Mutating a nanobody against a phage endolysin

The starting design was a nanobody of 121 residues, set against the endolysin of Acyrthosiphon pisum secondary endosymbiont phage 1.

Target sequence: MHISEKGLVLIKRYEGLRLKAYQCRAGRWTLGYGHTHNLNIGDVITQEQAEAFLREDIAQVTALLNTQIKVPLTQNQYDAICSLVFNIGMTAFTTSTLLKKLNVGDYSGASAEFMKWSKAKVNGKRTPLPGLIKRRQAEKALFESA

Starting nanobody: EVQLVESGGGVVQPGGSLRLSCAASGFEFTYYFMSWVRQAPGKGPEWVSWINWDGTDTFYADSVKGRFTISRDNSKNTLYLQMNSLRPEDTALYYCARDLLGRHFGGVDYSSQGTLVTVSS

Co-folded model of the target and the binder:
């Protein structure tokens, strides 16, 4: 399967766009729509290059999903999972309860797992963040709209 | 140097309105999601509202829905909070915060010092 335009719009909405390489507080460099690979300090890209990086990064996520998910998905379910995995990372997904529930055909149980990825560290403490809650709700709603 | 400087606080009567502003400098404003947070005396911080980087999506705490409106002007590097129908329980120190929700990171990494809002007769 491949991501649809609906899935791309969702990812772009919550990733934001950065045309100059930027280092977050945790020391990680990013560029484009959350691209972190092969970056140098001072790198600047065009909108077209940002789109190309997004497609490249999504291709890695979709390759993982197509090998790890053993049950049928609707396009909306696939897009929702693409957005989640793009944000939380491929390692976190492969070890997740969401994937385990999905692969035994428990779509309802898998849907509920989206909301468990709504915390981040704030001053060393794992804290629910409104922006992550909002993103997970949008992804869960898309997953359920099959 | 990263700066977030808020203004617009003050004393109002119940039912009144205030508009808070948060001016940003020293960083690329459009790279960040922005939030308003408030802290009443003796209480922990409460996340009041959030807005995505281009202003197309927002979040409100249930306690302020329908009364408060968050907005941003990316051409002026300024975040706003319109507060209507103010109540005594809205009395707090209000501050803005920049937020990263993107791939491989997330959370607030800088916040302003705050402006006091007092709602009393």
């Amino acid at each position: 399967m491949h991501i649809s335009e609906k899935g791309l719009v969702l990812i772009k909405r919550y990733e934001g766009l950065r045309l100059k390489a930027y280092q977050c507080r945790a020391g990680r460099w990013t560029l484009g729509y959350g691209h972190t690979h092969n970056l140098n300090i001072g790198d600047v890209i065009t909108q077209e290059q940002a789109e190309a990086f997004l497609r490249e990064d999504i291709a890695q996520v979709t390759a993982l999903l197509n090998t790890q998910i053993k049950v049928p998905l609707t396009q909306n379910q696939y897009d929702a999972i693409c957005s989640l995995v793009f944000n939380i990372g491929m390692t976190a997904f492969t070890t997740s309860t969401l994937l385990k529930k999905l692969n035994v055909g428990d779509y309802s149980g898998a849907s509920a797992e989206f909301m468990k990825w709504s915390k981040a560290k704030v001053n060393g403490k794992r804290t629910p963040l409104p922006g992550l809650i909002k993103r997970r709700q949008a992804e869960k709603a898309l997953f359920e709209s099959a | 140097e990263v700066q977030l400087v808020e203004s617009g606080g003050g004393v109002v009567q119940p039912g009144g309105s205030l508009r808070l502003s948060c001016a940003a400098s020293g960083f690329e404003f459009t790279y960040y999601f922005m939030s308003w947070v408030r802290q009443a005396p003796g209480k922990g911080p409460e996340w009041v509202s959030w807005i995505n980087w281009d202003g197309t999506d927002t979040f409100y705490a249930d306690s302020v829905k329908g009364r408060f409106t968050i907005s941003r002007d990316n051409s002026k590097n300024t975040l706003y909070l319109q507060m209507n129908s103010l109540r005594p329980e809205d009395t707090a120190l209000y501050y803005c915060a920049r937020d990263l929700l993107g791939r491989h990171f997330g959370g607030v990494d800088y916040s302003s010092q705050g402006t006091l809002v007092t709602v009393s007769s």

All structures and binding effects described here were computed, not measured. Numbering runs sequentially along each chain and follows no antibody scheme.

The binder's Y31 and Y32 lay against the target stretch from R18 to Y22, with W53 nearby at target R13 and G16. Binder W47, W50 and F59 gathered around target P130, and binder D57 paired with target K134. The long binder loop that includes L100 to D109 reached target C24, R25, N87 and L132, among others. Each variant was made from the best design so far, called the reference, and compared with it.

1. The first variant changed L to S at position 101, H to W at 104 and F to H at 105. According to the prediction, it held the target better, and it became the reference. Binder W104 rested on target I88, where histidine had met T36. S101 lost leucine's backbone hydrogen bond to target N87 and only grazed G131 and L132, while H105 gave up target C24 and T30. The larger hydrophobic ring at 104 may have outweighed these losses, though its effect was not isolated.

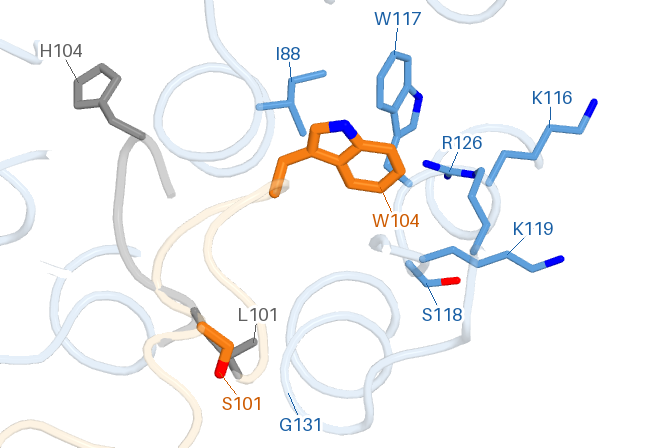
H to W at 104 and L to S at 101, with old side chains in gray (overlaid on the new pose), new ones in orange, and target residues including I88, W117 and G131 in blue. Only one of the repeated predictions is pictured each time, with dashes for its possible hydrogen bonds; the text goes by what most predictions agree on, which may be fewer bonds.

2. With W to I at position 50, W to H at 53 and G to R at 102, the complex was expected to form far less readily. No reliable pose emerged. In the reference, binder W50 had covered target P130, G131 and K134, and W53 had hydrogen-bonded to the backbone of target R13. Shrinking both tryptophans plausibly removed too much packing surface.

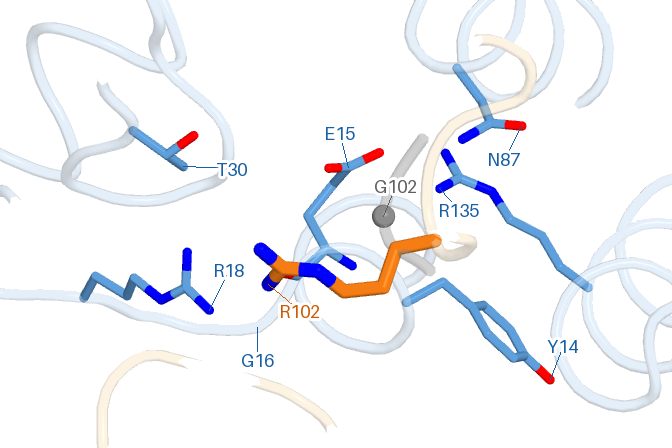
G to R at 102, with target Y14, E15 and N87.

3. The variant with T to S at position 56 and W to A at 104 was predicted to bind more weakly than the reference. Its placement was uncertain. Binder T56 had only brushed target R13, so losing the tryptophan's contact with target I88 seemed the likelier cause, at least with the loop as it then stood.

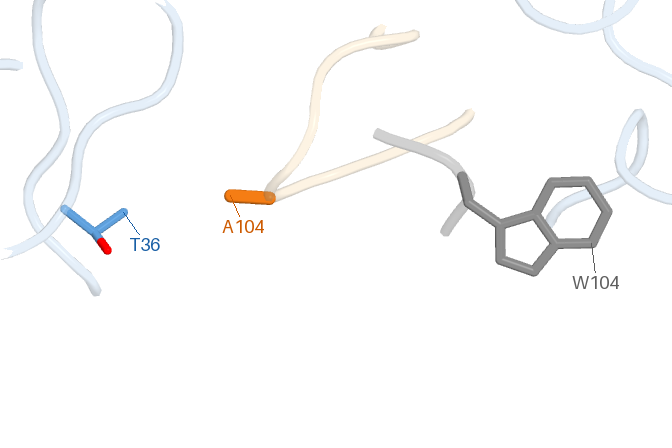
W to A at 104, with target T36 and the old binder overlaid on the new pose.

4. Changing D to G at position 57, R to I at 98 and G to Q at 102 was predicted to reduce affinity sharply. The binder could not be placed with confidence. Its D57 had made a salt bridge with target K134 and a hydrogen bond to Y14. Glycine has no side chain to supply either, which may explain part of the loss.

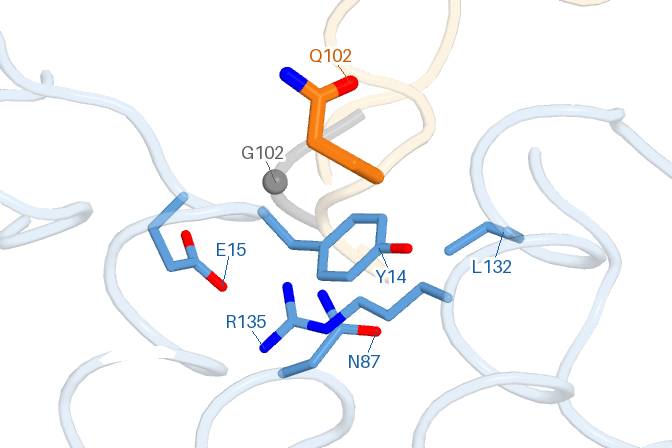
G to Q at 102, with target E15, N87 and R135.

5. According to the prediction, W to L at position 50, T to E at 58 and Y to W at 110 made the binder far worse at holding the target. The new geometry was unresolved. Binder T58 had bonded to target K134 through its backbone, and Y110 had hardly reached R25. Suspicion therefore fell on leucine, which cannot match the broad ring that W50 had laid over target P130.

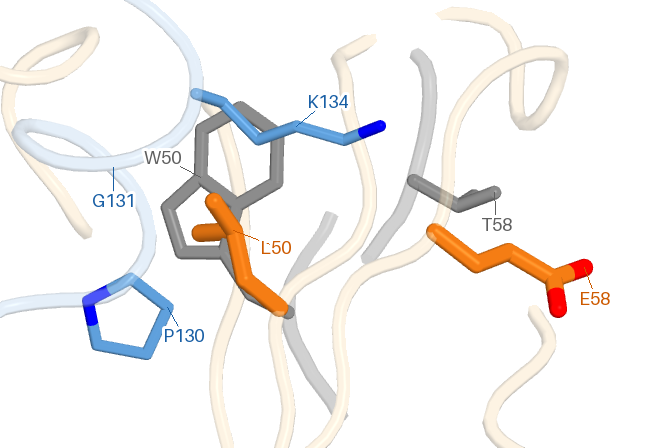
W to L at 50 and T to E at 58, with target P130, G131 and K134.

6. After F to W at position 33 and L to G at 100, the complex was expected to form about as readily, and the reference stayed. Binder residue 33 moved its contact from target Y14 to G131, and G100 kept little of leucine's contact with C24. Binder Y32 left target Y22, while W53 traded its bond to R13 for packing against Y14, E15 and R18. Gains and losses apparently cancelled.

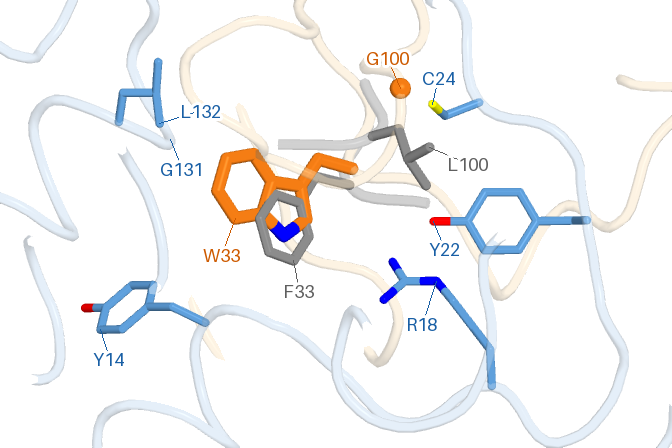
F to W at 33 and L to G at 100, with target Y14, C24 and G131.

7. The variant carrying Y to E at position 31, L to F at 100 and D to W at 109 showed weaker predicted binding. Binder E31 kept the backbone bond to target R18 but lost tyrosine's packing and its bond to K20. F100 met target Y22 instead of C24, and W109 lost the hold on R25. The pose shifted, and a new salt bridge from binder D54 to target R13 seemingly could not compensate.

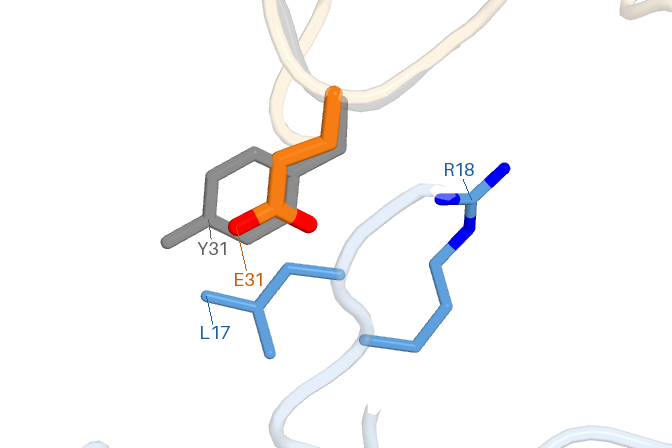
Y to E at 31, with target L17 and R18 and the old binder overlaid on the new pose.

8. Together, Y to F at position 32, D to W at 57 and G to T at 107 were predicted to reduce affinity greatly. Without a trustworthy pose, the cause could only be inferred. Phenylalanine lacked the hydroxyl for bonding to target Y22, but the more drastic change put a bulky, neutral ring where binder D57 had paired with the positive charge of target K134.

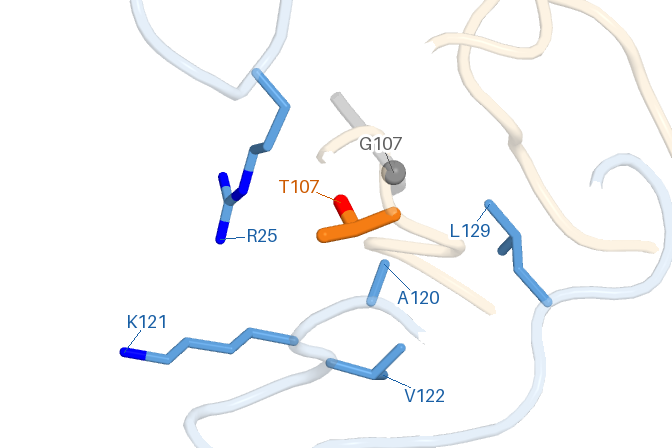
G to T at 107, with target R25, V122 and L129.

9. In the prediction, T to W at position 56 and R to Y at 98 left the binder worse at holding the target. Its W56 settled against target R13, which threonine had scarcely reached, while Y98 found no lasting partner. Meanwhile binder Y31 lost its bond to target K20, and Y32 came away from Y22. The added packing may have been worth less than that patch.

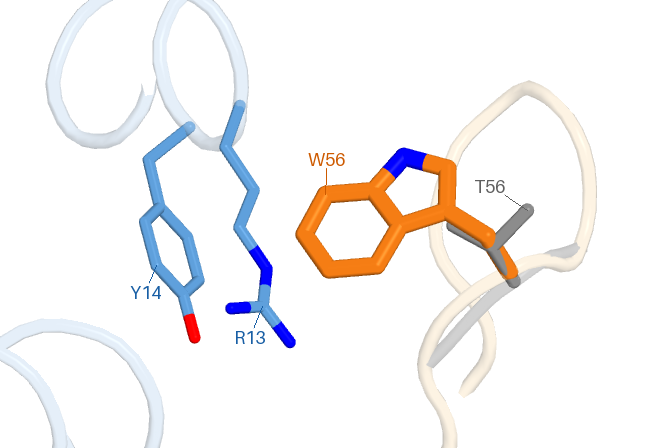
T to W at 56, with target R13 and Y14.

10. With Y to V at position 32 and D to V at 109, the complex was expected to form less readily. The new contacts could not be assigned. Valine, short and nonpolar, probably replaced neither the ring of binder Y32 against target Y22 nor the acidic D109 beside target R25.

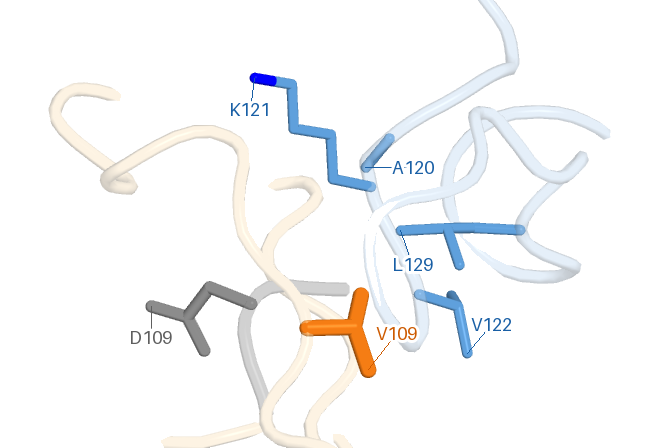
D to V at 109, with target K121, V122 and L129 and the old binder overlaid on the new pose.

11. The variant pairing Y to V at position 32 with W to D at 50 was predicted to bind far more weakly. It had no dependable pose. It shared V32 with the previous variant yet fared worse, suggesting that a small, charged aspartate was a poor substitute for the ring over target P130 and G131.

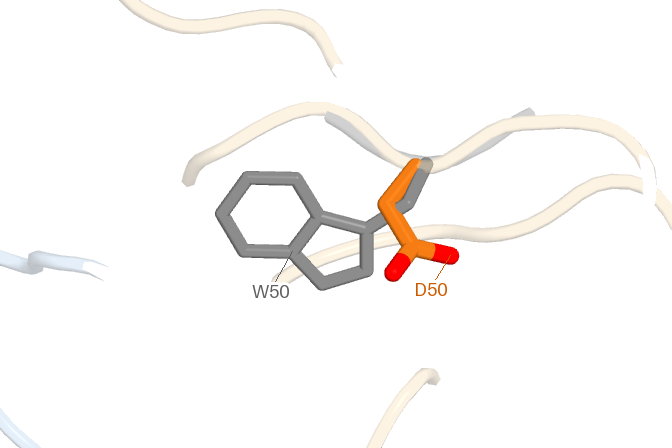
W to D at 50, with the old binder overlaid on the new pose and no target residue near enough to draw.

12. Changing T to D at position 30, Y to F at 32 and W to P at 104 was predicted to lower affinity steeply. The binding geometry remained uncertain. Binder T30 had had no consistent partner, whereas proline removed the ring that met target I88 and may also have distorted the loop by restricting its backbone.

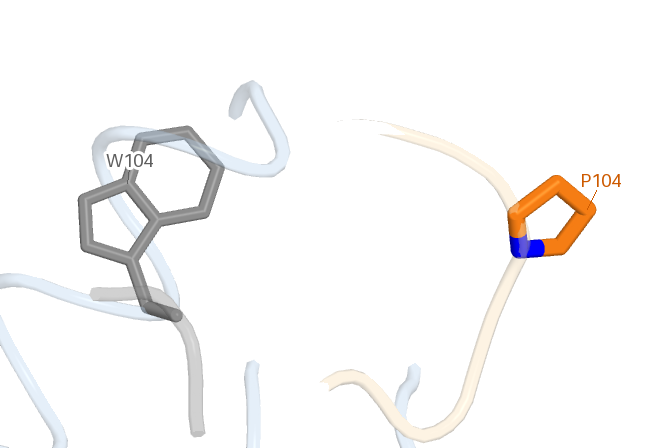
W to P at 104, with the old binder overlaid on the new pose and no target residue within drawing range.

13. According to the prediction, Y to Q at position 31, W to E at 53 and G to N at 102 made the binder much worse at holding the target. No convincing pose was found. Two binder rings that had covered target G16, R18 and Y22 became flexible polar chains, a plausible cause, although a contribution from N102 could not be excluded.

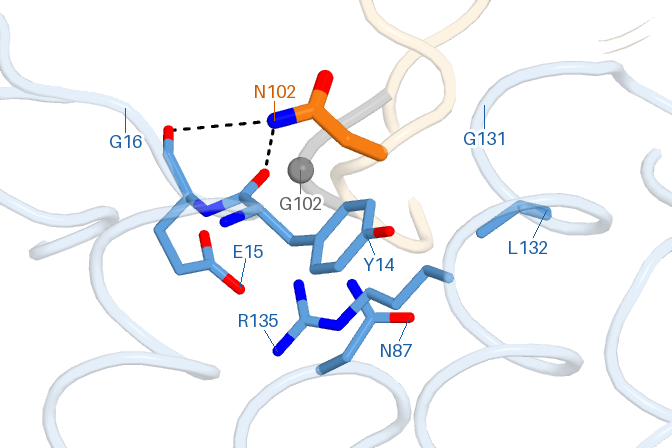
G to N at 102, with target Y14, E15 and N87.

14. With Y to F at position 32 and G to H at 106, the complex was expected to form more readily, and this variant became the reference. Binder F32 lost the hydrogen bond to target Y22 but stayed against it, joined by binder F27. Where glycine had made no stable contact, H106 lay against target R28 and hydrogen-bonded to it, possibly driving the gain. F32 was thus unlikely to explain the losses in variants 8 and 12 by itself.

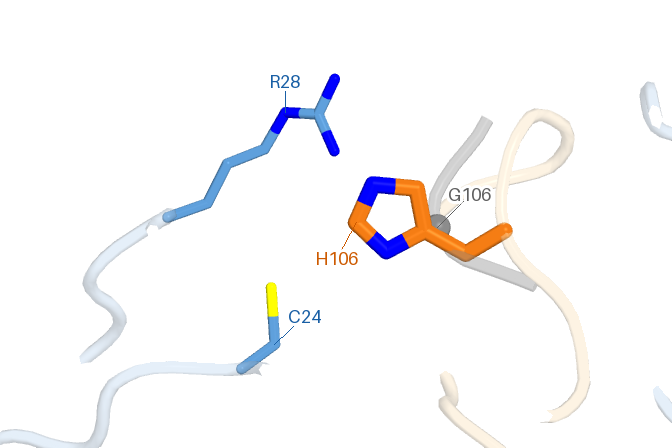
G to H at 106, with target C24 and R28.

15. The variant with Y to F at position 31 and W to I at 104 showed weaker predicted binding than the new reference. Lacking a hydroxyl, binder F31 lost the hydrogen bonds to the backbone of target L19 and K20. I104 met target R28 and T36, leaving the hydrophobic I88, W117 and L132 that tryptophan had by then engaged. Either loss could have mattered, despite new salt bridges elsewhere.

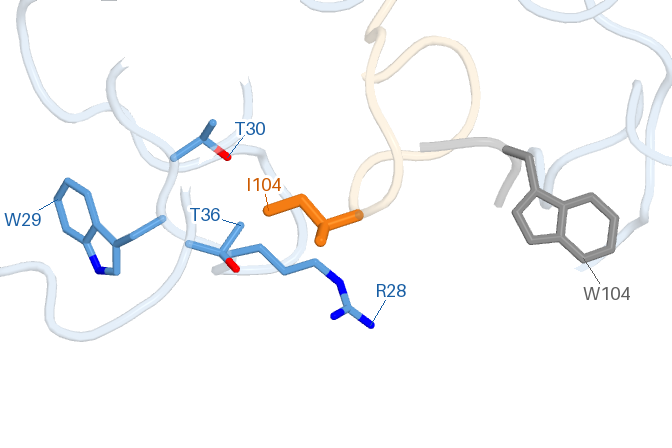
W to I at 104, with target R28 and T36 and the old binder overlaid on the new pose.

16. Changing S to I at position 101 and W to A at 104 was predicted to enhance affinity, and both mutations were kept. Unlike serine, binder I101 nestled against target G131 and L132 and made a backbone hydrogen bond to N87, as the original leucine had. A104 bonded through its backbone to target R28, while binder H106 lost its bond there. Alanine had accompanied a loss in variant 3, so isoleucine, perhaps helped by the intervening mutations, may have made the tryptophan dispensable.

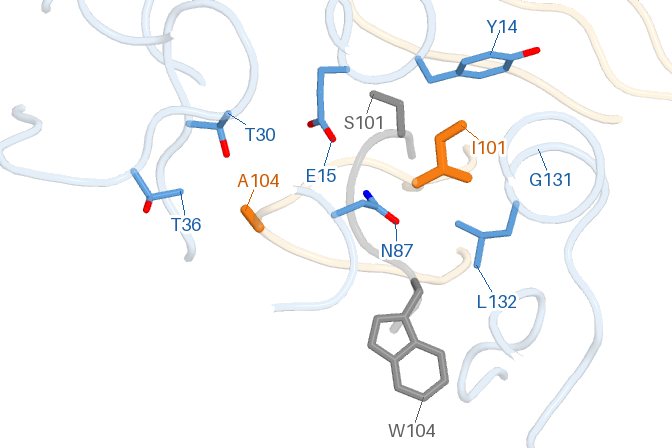
S to I at 101 and W to A at 104, with target T36, N87, G131 and L132.

17. By the prediction, I to M at position 101 and G to H at 102 left the binder about equally good at holding the target, so the reference stayed. Binder M101 retained isoleucine's contacts and added target Y14 and R135. H102 reached target R18, Y22 and T30, hydrogen-bonding to Y22. The contacts did not explain why no gain followed, but glycine was evidently not essential at 102 here.

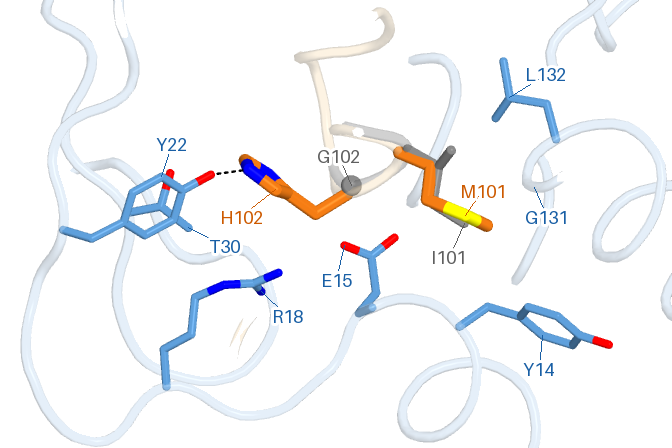
I to M at 101 and G to H at 102, with target Y14, R18, Y22 and L132.

The best design was variant 16, predicted to bind far better than the start, with a confidently modelled interface. Its net mutations were Y to F at position 32, L to I at 101, H to A at 104, F to H at 105 and G to H at 106.

Final nanobody: EVQLVESGGGVVQPGGSLRLSCAASGFEFTYFFMSWVRQAPGKGPEWVSWINWDGTDTFYADSVKGRFTISRDNSKNTLYLQMNSLRPEDTALYYCARDLIGRAHHGVDYSSQGTLVTVSS

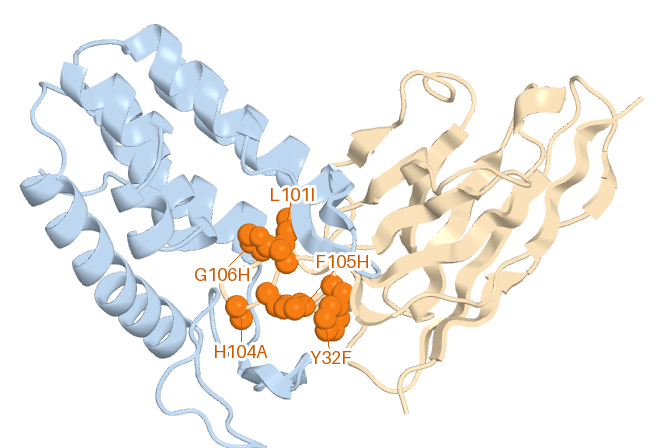
The whole final complex, with the target in pale blue, the binder in pale orange and side chains that differ from the start as orange spheres.

The predictions favored a binder with aromatic residues on two target patches. Around target P130, this meant W50, supported by the unmutated W47 and F59, with acidic binder D57 engaging target K134, R13 and Y14. Along target R18 to Y22, it meant tyrosine at 31 and a ring at 32, where the hydroxyl was optional, with W53 retained nearby.

In the long loop, the favored arrangement put a hydrophobic isoleucine or methionine at 101 against target G131 and L132, with alanine at 104. When 101 was serine, tryptophan at 104 fared best. Histidine suited 106, ending up against target N87 and L132. Binder R103, never mutated, paired with target D57, and binder D109 held target R25.

The predictions argued against shrinking binder W50 or W53, removing the charge at 57 or 109, replacing Y31, or placing valine at 32 or proline at 104. Because every variant combined mutations, these preferences remain inferences about positions acting together.